The target is Skp, the periplasmic chaperone for outer membrane proteins, from Prevotellaceae.

Target sequence: MKKNFIRAFALLTLVGLTSACNNSAPKMDEEPEAVATTTGEGMRIAYIEIDTLTAQYEFAKEKSLELEKKGTNARNTIQAKTAQLDKNAQAFQQKLQSNGFTSREQAEAAQANLQREQQNIVALQQRLENELANEQQKFLQAFQDSLDNFLADYNKDKKYDMIVNKAAVLYADKRFDITTDVVNGMNRRYKKMTASDSTKTK

Starting nanobody, numbered sequentially along its chain: QVQLVESGGGLVQPGGRLRLSCAASGFFFFLMDVQWYRQSPGTERELVAAIKGLLGTTDYGDSVKGRFTISRDNAKTTVYLEMNSLKPEDTATYYCSATLNKQTYWGRGTQVTVSS

Predicted starting complex, target first:
Amino acid sequence: MKKNFIRAFALLTLVGLTSACNNSAPKMDEEPEAVATTTGEGMRIAYIEIDTLTAQYEFAKEKSLELEKKGTNARNTIQAKTAQLDKNAQAFQQKLQSNGFTSREQAEAAQANLQREQQNIVALQQRLENELANEQQKFLQAFQDSLDNFLADYNKDKKYDMIVNKAAVLYADKRFDITTDVVNGMNRRYKKMTASDSTKTK
Amino acid sequence: QVQLVESGGGLVQPGGRLRLSCAASGFFFFLMDVQWYRQSPGTERELVAAIKGLLGTTDYGDSVKGRFTISRDNAKTTVYLEMNSLKPEDTATYYCSATLNKQTYWGRGTQVTVSS
Repeated sequence: MKKNFIRAFALLTLVGLTSACNNSAPKMDEEPEAVATTTGEGMRIAYIEIDTLTAQYEFAKEKSLELEKKGTNARNTIQAKTAQLDKNAQAFQQKLQSNGFTSREQAEAAQANLQREQQNIVALQQRLENELANEQQKFLQAFQDSLDNFLADYNKDKKYDMIVNKAAVLYADKRFDITTDVVNGMNRRYKKMTASDSTKTK
Repeated sequence: QVQLVESGGGLVQPGGRLRLSCAASGFFFFLMDVQWYRQSPGTERELVAAIKGLLGTTDYGDSVKGRFTISRDNAKTTVYLEMNSLKPEDTATYYCSATLNKQTYWGRGTQVTVSS
């Protein structure tokens, strides 16, 4: 009887002291499961490291490689045409210096051809810049749309009040980090979408 | 959001050299057009050098042409400014800026002082 009474009384005292100690501690310390489901009244916040997402999201990786290739090809095209123009300009100067033109009209026509070639290169560079800017804008919009749509669905179960970019935060506990979950979820959605698109061929 | 952190500034003698770095984090670095600007007290901010994201074409301010070189390393998400033959008039705070999707982001700057 005393043994059970002492154990019961000690359990009540220990539970009370434990609860009082937890309650007497200010809410200065963060709850250990603040990122998980919470029964508290605090704001549920999570963060994403966007650098990690951009590096690990397969759609972003595939499109990044495609855009880099398009940019390299455009640069190589402009460089090749510019190198050819330089060669043609040197040949013109050498012919002019050696009195190799048979008339002033022949030399003026050759000079006009060089000027036209230069103008064509400038126009090509402007067109390639515009095309690449359009491709870039389409990619960035698709990335943002994919993230926004995924987070809207993801948050139906997780119920975060705010999901922020880690780069906008001076400090956050690692338990707020949902980057891996978001990467894995977005990649799963992408794999399912690409499988479906493959079967939609007309 | 893009964050930019400049480094590599300091005190150097005339004719000396420095290498500035602009480390970027955030969205797709390889798409960013990156610029270096500089500003001395009482002056307007001046474009020093620029490098395009996809095309990689470069441009330079007249006062630094032939002395400064801008380059990028997409694997390190970093843009560099190699500054050679430094002059006292190159003394300024140097700012990195990046443009992505019509938005411009700025670093906090690094001081370069060219003095004997």

Every structure and binding effect here is computed, and none has been measured.

When you put Phe27His into the binder, predicted affinity for Skp holds about level. In this CDR1 position, phenylalanine rests against target Ile50. Histidine keeps that contact, reaches target Thr54 and hydrogen-bonds to Asp51, while the backbone of binder Leu31 gains a hydrogen bond to target Gln136. The added bonds bring no clear benefit, so we keep the starting design.

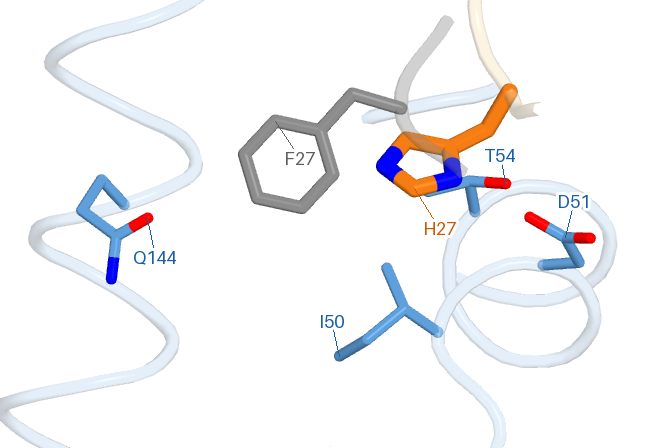
Phe27His, with the old side chain gray, the new one orange, and target Ile50, Asp51 and Thr54 blue. Only one of the repeated predictions is pictured each time, with dashes for its possible hydrogen bonds; the text counts only contacts that most of the models share.

With Phe28Leu next door, computed affinity drops far below that of the starting design. The ring sits in a largely hydrophobic patch formed by target Thr54, Ala60, Phe139, Leu140 and Phe143. The mutant has no reliable bound arrangement, so we can only infer that leucine is too small to fill the patch.

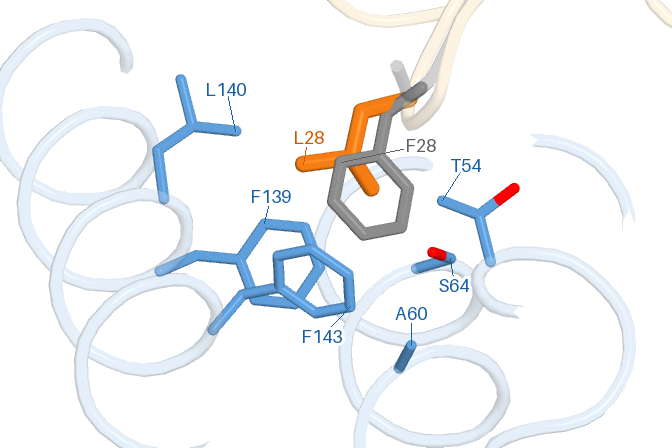
Phe28Leu laid onto the earlier design's pose, among target Thr54, Ala60, Phe139, Leu140 and Phe143.

The Phe30Trp mutant, modelled with Skp, seems a weaker binder. Both rings lie against Ser64, Leu67 and Glu68 on a target helix, and binder Leu31 even gains its backbone bond to target Gln136. The contacts don't explain this loss.

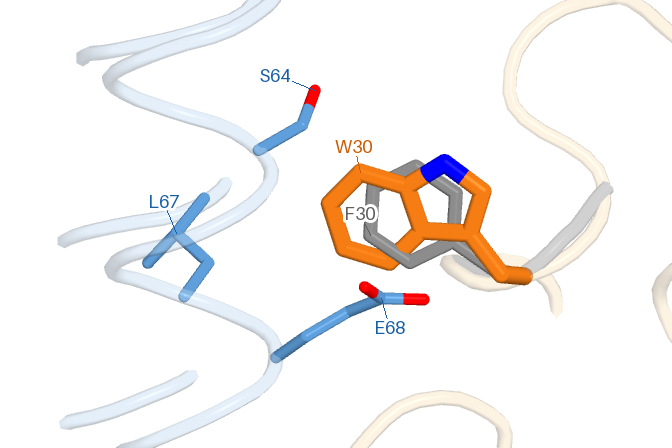
Phe30Trp beside target Ser64, Leu67 and Glu68, with the old binder laid onto the new pose.

In the predictions, Phe27Ser together with Leu55Tyr appears to compromise binding severely. Serine gives up target Ile50. In CDR2, leucine had touched target Ala74, Glu129 and Leu132, whereas tyrosine meets Arg75, Ile78 and Gln125. The binder shifts, its Phe28 loses part of its patch, and its Asp33 approaches the like-charged target Glu129. Either mutation could be responsible.

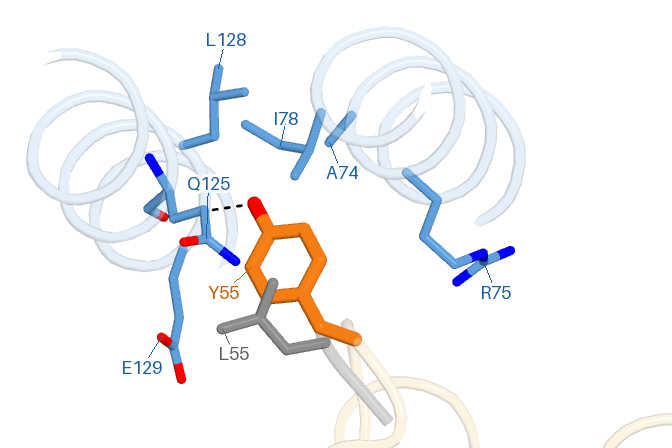
Leu55Tyr near target Arg75, Ile78 and Gln125, with the old binder laid onto the new pose.

When you put in Phe28Ala, predicted affinity falls sharply. Only a methyl group remains where the ring met target Phe139, Leu140 and Phe143, and no convincing complex emerges. Taken with the leucine result, this suggests that the patch needs a large aromatic side chain.

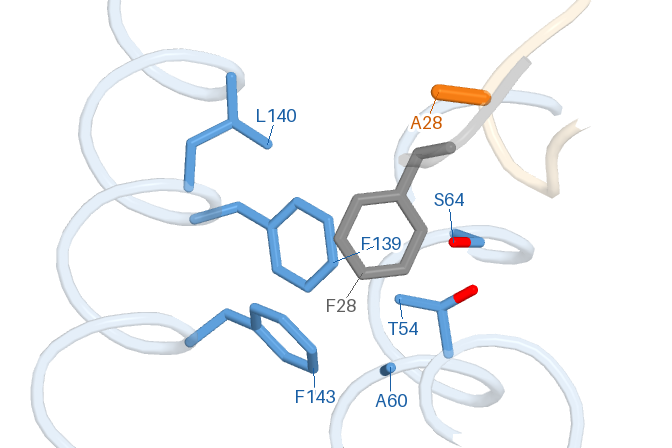
Phe28Ala among target Thr54, Ala60, Phe139, Leu140 and Phe143.

With Gly53Pro in CDR2, computed affinity rises above that of the starting design. Glycine has no steady contact, and proline only grazes target Gln136, but the binder resettles. Its Thr57 hydrogen-bonds to target Glu129 and its Leu31 backbone to target Gln136, while its Leu55 leaves target Leu132 and its Asn101 leaves target Leu140. Proline restricts the backbone, so it may hold the loop in a useful shape. We carry this forward as the best design so far.

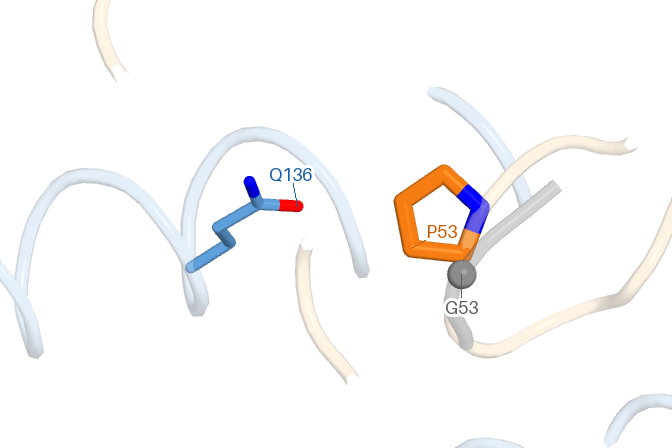
Gly53Pro beside target Gln136.

Modelled on that new background, Leu100Asn seems a far weaker binder. This CDR3 leucine only brushes target Leu140, yet with polar asparagine the binder cannot be placed with confidence. Nonpolar character may matter here, although so light a contact hardly explains so large a loss.

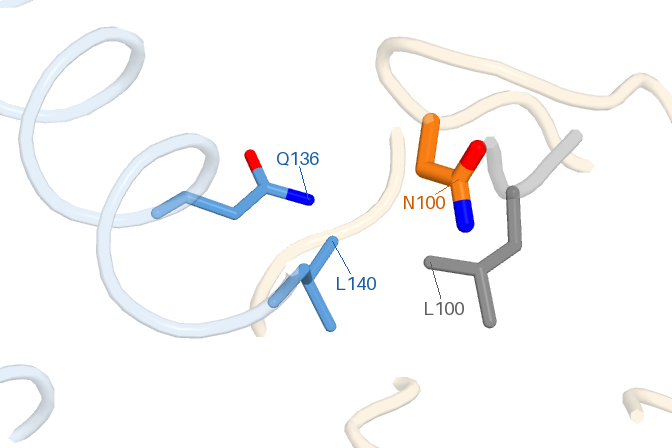
Leu100Asn near target Gln136 and Leu140.

By the calculations, Phe30Tyr appears neutral for binding. The ring still lies along target Ser64, Leu67 and Glu68, and its new hydroxyl hydrogen-bonds to that serine. The bond may simply repay the cost of taking the hydroxyl out of water. Phenylalanine stays.

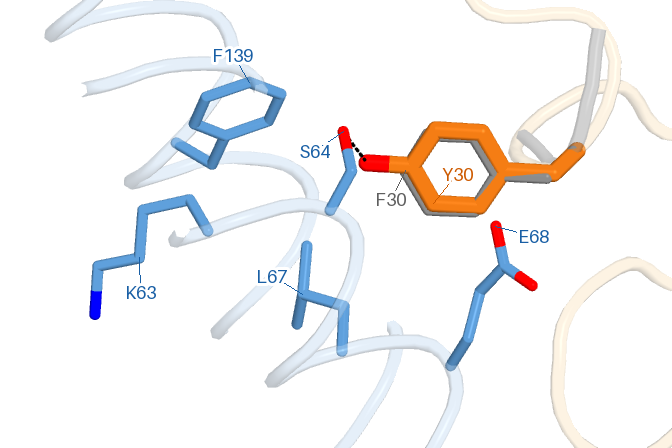
Phe30Tyr against target Ser64, Leu67 and Glu68.

When you put Phe27His and Gly56Glu in together, predicted affinity rises. Histidine keeps the contacts with target Ile50 and Thr54 and bonds to target Asp51 through both side chain and backbone. Where glycine skimmed target Arg75, glutamate lies against it and forms a salt bridge. The pose shifts, and binder Asn101 regains target Leu140. Histidine alone was neutral earlier, which hints at the salt bridge, but the background differed and no mutant isolates Gly56Glu. Both join Pro53 in the best design so far.

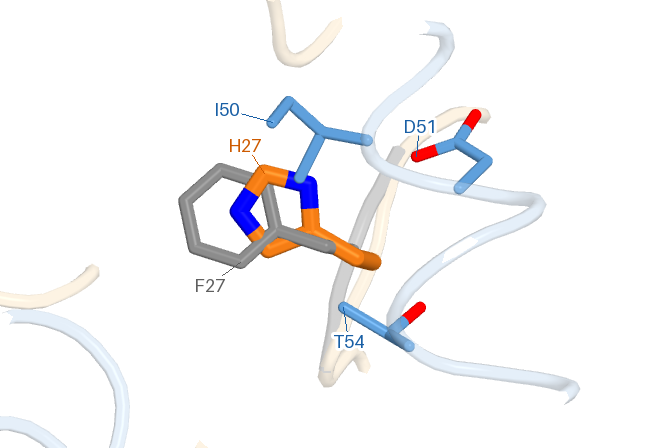
Phe27His with target Ile50, Asp51 and Thr54.

With Leu54Thr and Leu100Ile, computed affinity falls far below that of the best design so far. Threonine keeps the backbone bond to target Arg75 but loses leucine's hydrophobic contacts with target Leu67 and Leu132. Isoleucine still touches target Leu140. That makes binder position 54 the likelier cause, though the pair leaves it unproven.

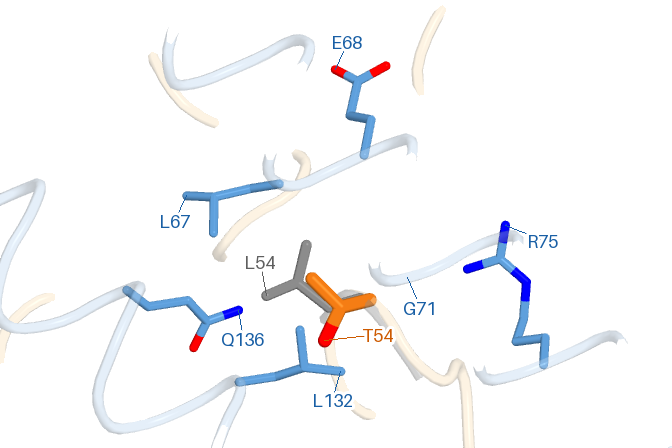
Leu54Thr among target Leu67, Arg75 and Leu132.

The modelled Phe30Arg mutant seems to bind more weakly. Arginine makes a salt bridge with target Glu68 but abandons the ring's contacts with target Ser64 and Leu67. Apparently a charge pair cannot replace a flat surface against this helix.

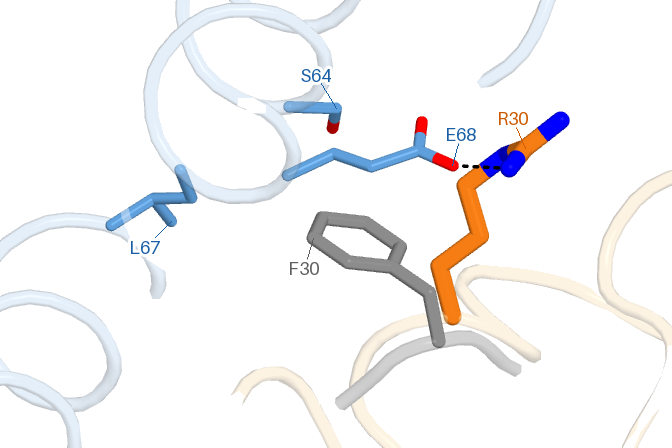
Phe30Arg beside target Ser64, Leu67 and Glu68.

In the predictions, Leu55Val appears to leave binding about the same. Leucine touches target Ala74, Arg75 and Glu129, while the shorter valine touches target Leu128 and Glu129, and binder Lys52 also comes against that glutamate. This looks like an even trade, and we keep leucine.

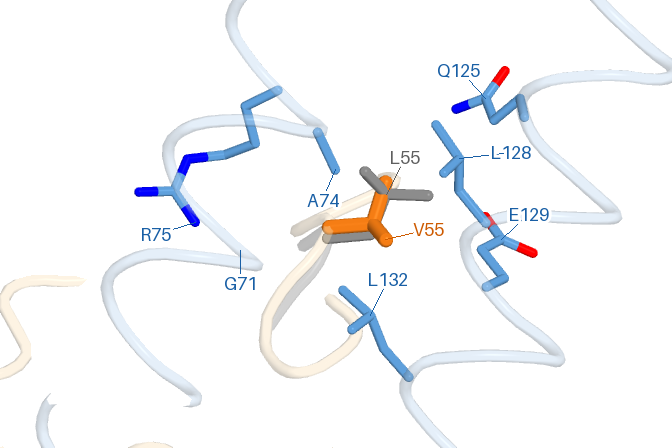
Leu55Val among target Ala74, Arg75, Leu128 and Glu129.

When you combine Phe30Leu with Leu54Ile, predicted affinity falls steeply. Both original side chains touch target Leu67, and neither replacement does. Binder position 30 also loses target Ser64, and binder His27 loses its side-chain bond to target Asp51. Since both swaps remain hydrophobic, shape probably matters, but we cannot divide the loss between them.

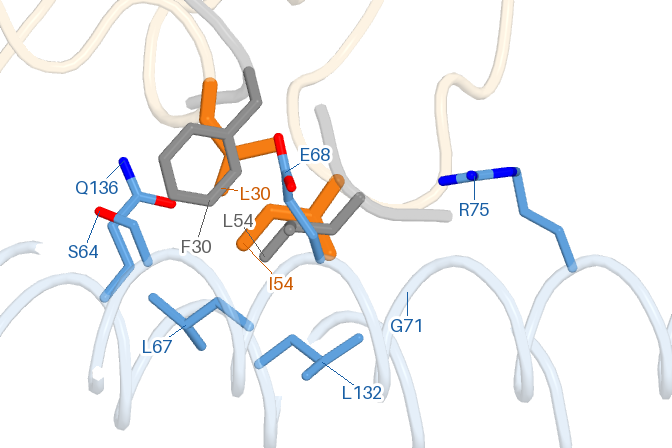
Leu54Ile and Phe30Leu around target Ser64, Leu67, Glu68 and Leu132.

With Leu31Phe and Glu56Tyr on the binder, computed affinity is greatly reduced. The CDR1 leucine lies against target Gln136, Phe139 and Leu140, and phenylalanine exchanges the last of these for Leu67. Tyrosine still touches target Arg75 but has no charge for a salt bridge. Binder His27 also loses a hydrogen bond to target Asp51, so several causes are plausible.

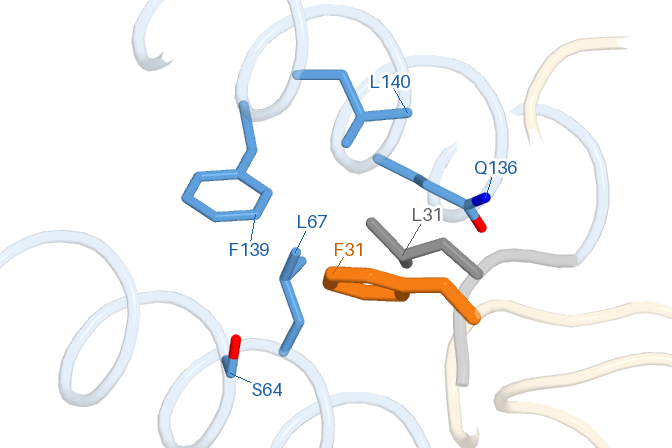
Leu31Phe among target Leu67, Gln136, Phe139 and Leu140.

The Thr57His mutant, modelled in the complex, seems no different as a binder. Threonine hydrogen-bonds to target Gln125 and Glu129. Histidine keeps only the bond to the glutamine but also leans against it, which may compensate. Threonine stays.

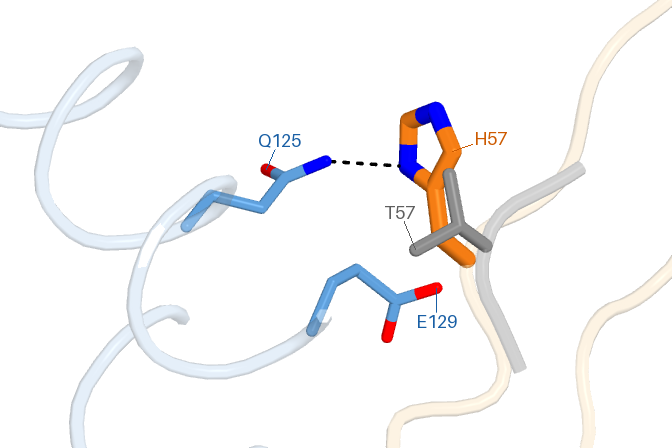
Thr57His beside target Gln125 and Glu129.

By the calculations, Leu31Gln with Pro53Asp appears to weaken binding drastically. There is no trustworthy pose to inspect. Glutamine puts a polar group where leucine met target Phe139 and Leu140, while aspartate adds charge and removes proline's restraint on CDR2. Either could do harm.

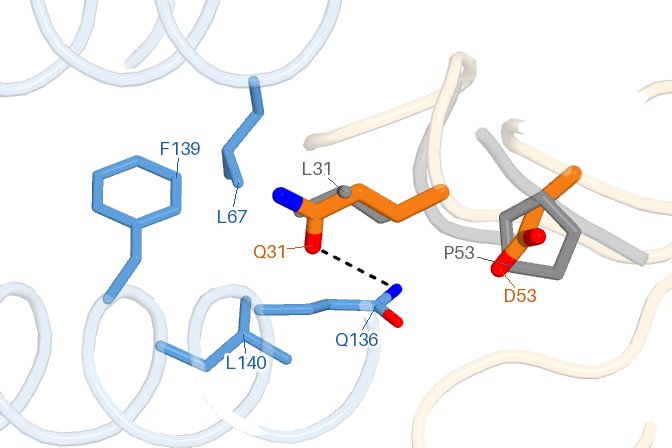
Leu31Gln and Pro53Asp near target Leu67, Gln136, Phe139 and Leu140.

When you put in Leu31Phe alone, predicted affinity falls a long way, so this mutation is costly even without Glu56Tyr. The ring again leaves target Leu140, now reaching Ser64 and Leu67. Binder His27 loses target Ile50 and its hydrogen bonds to target Asp51, suggesting that the extra bulk displaces the neighbouring stretch of CDR1.

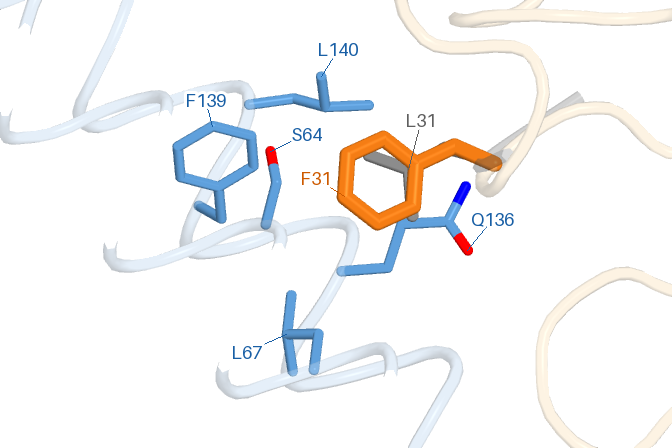
Leu31Phe with target Ser64, Leu67, Gln136, Phe139 and Leu140.

With Leu54Asp, computed affinity lies far below that of the best design so far, and no dependable binding arrangement is found. Leucine had rested against target Leu67 and Leu132. A short, charged side chain presumably cannot cover that oily surface and would be costly to bury there.

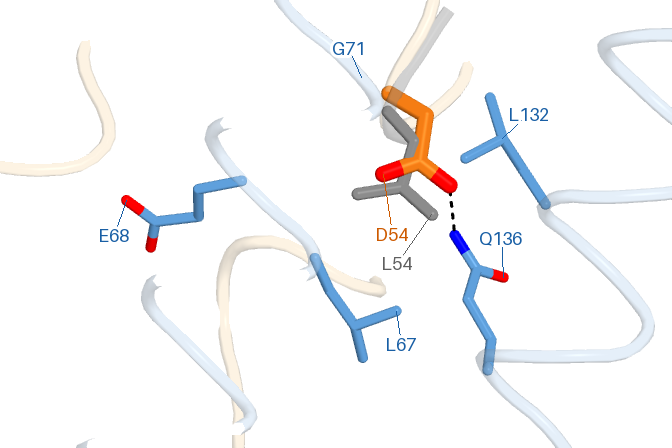
Leu54Asp among target Leu67, Glu68 and Leu132.

The best design overall therefore carries Phe27His, Gly53Pro and Gly56Glu. It is predicted to bind far better than the starting nanobody, and its interface is modelled with confidence.

Final sequence: QVQLVESGGGLVQPGGRLRLSCAASGHFFFLMDVQWYRQSPGTERELVAAIKPLLETTDYGDSVKGRFTISRDNAKTTVYLEMNSLKPEDTATYYCSATLNKQTYWGRGTQVTVSS

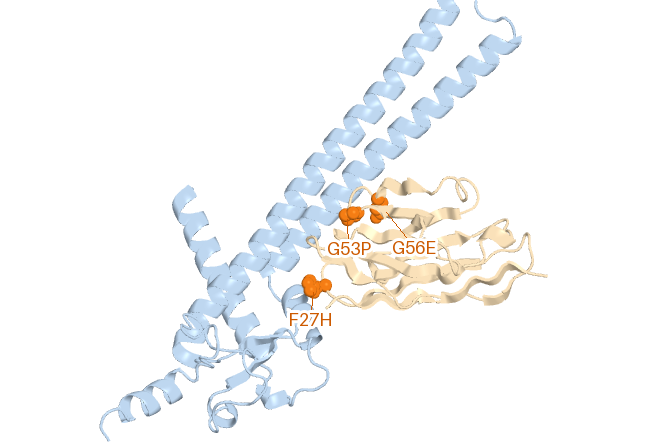
The whole final complex, with Skp pale blue, the binder pale orange, and the side chains of Phe27His, Gly53Pro and Gly56Glu as orange spheres.

So what does Skp want from a binder? The predictions favor closely fitted hydrophobic side chains against its helices. Binder Phe28 covers target Phe139, Leu140 and Phe143, with binder Leu31 alongside. Binder position 30 takes phenylalanine or tyrosine against target Ser64, Leu67 and Glu68. Binder Leu54 spans target Leu67 and Leu132, and binder Leu100 meets target Leu140.

Around that core, the predictions favor proline at binder position 53 and, taken together, His27 to hydrogen-bond with target Asp51 and Glu56 to pair with target Arg75. The binder tolerates valine at 55 and histidine at 57. What they disfavor is shrinking its Phe28, enlarging its Leu31 to phenylalanine, putting tryptophan or arginine at 30, or making 54 or 100 polar. Above all, they favor adding polar contacts only where the hydrophobic fit is preserved.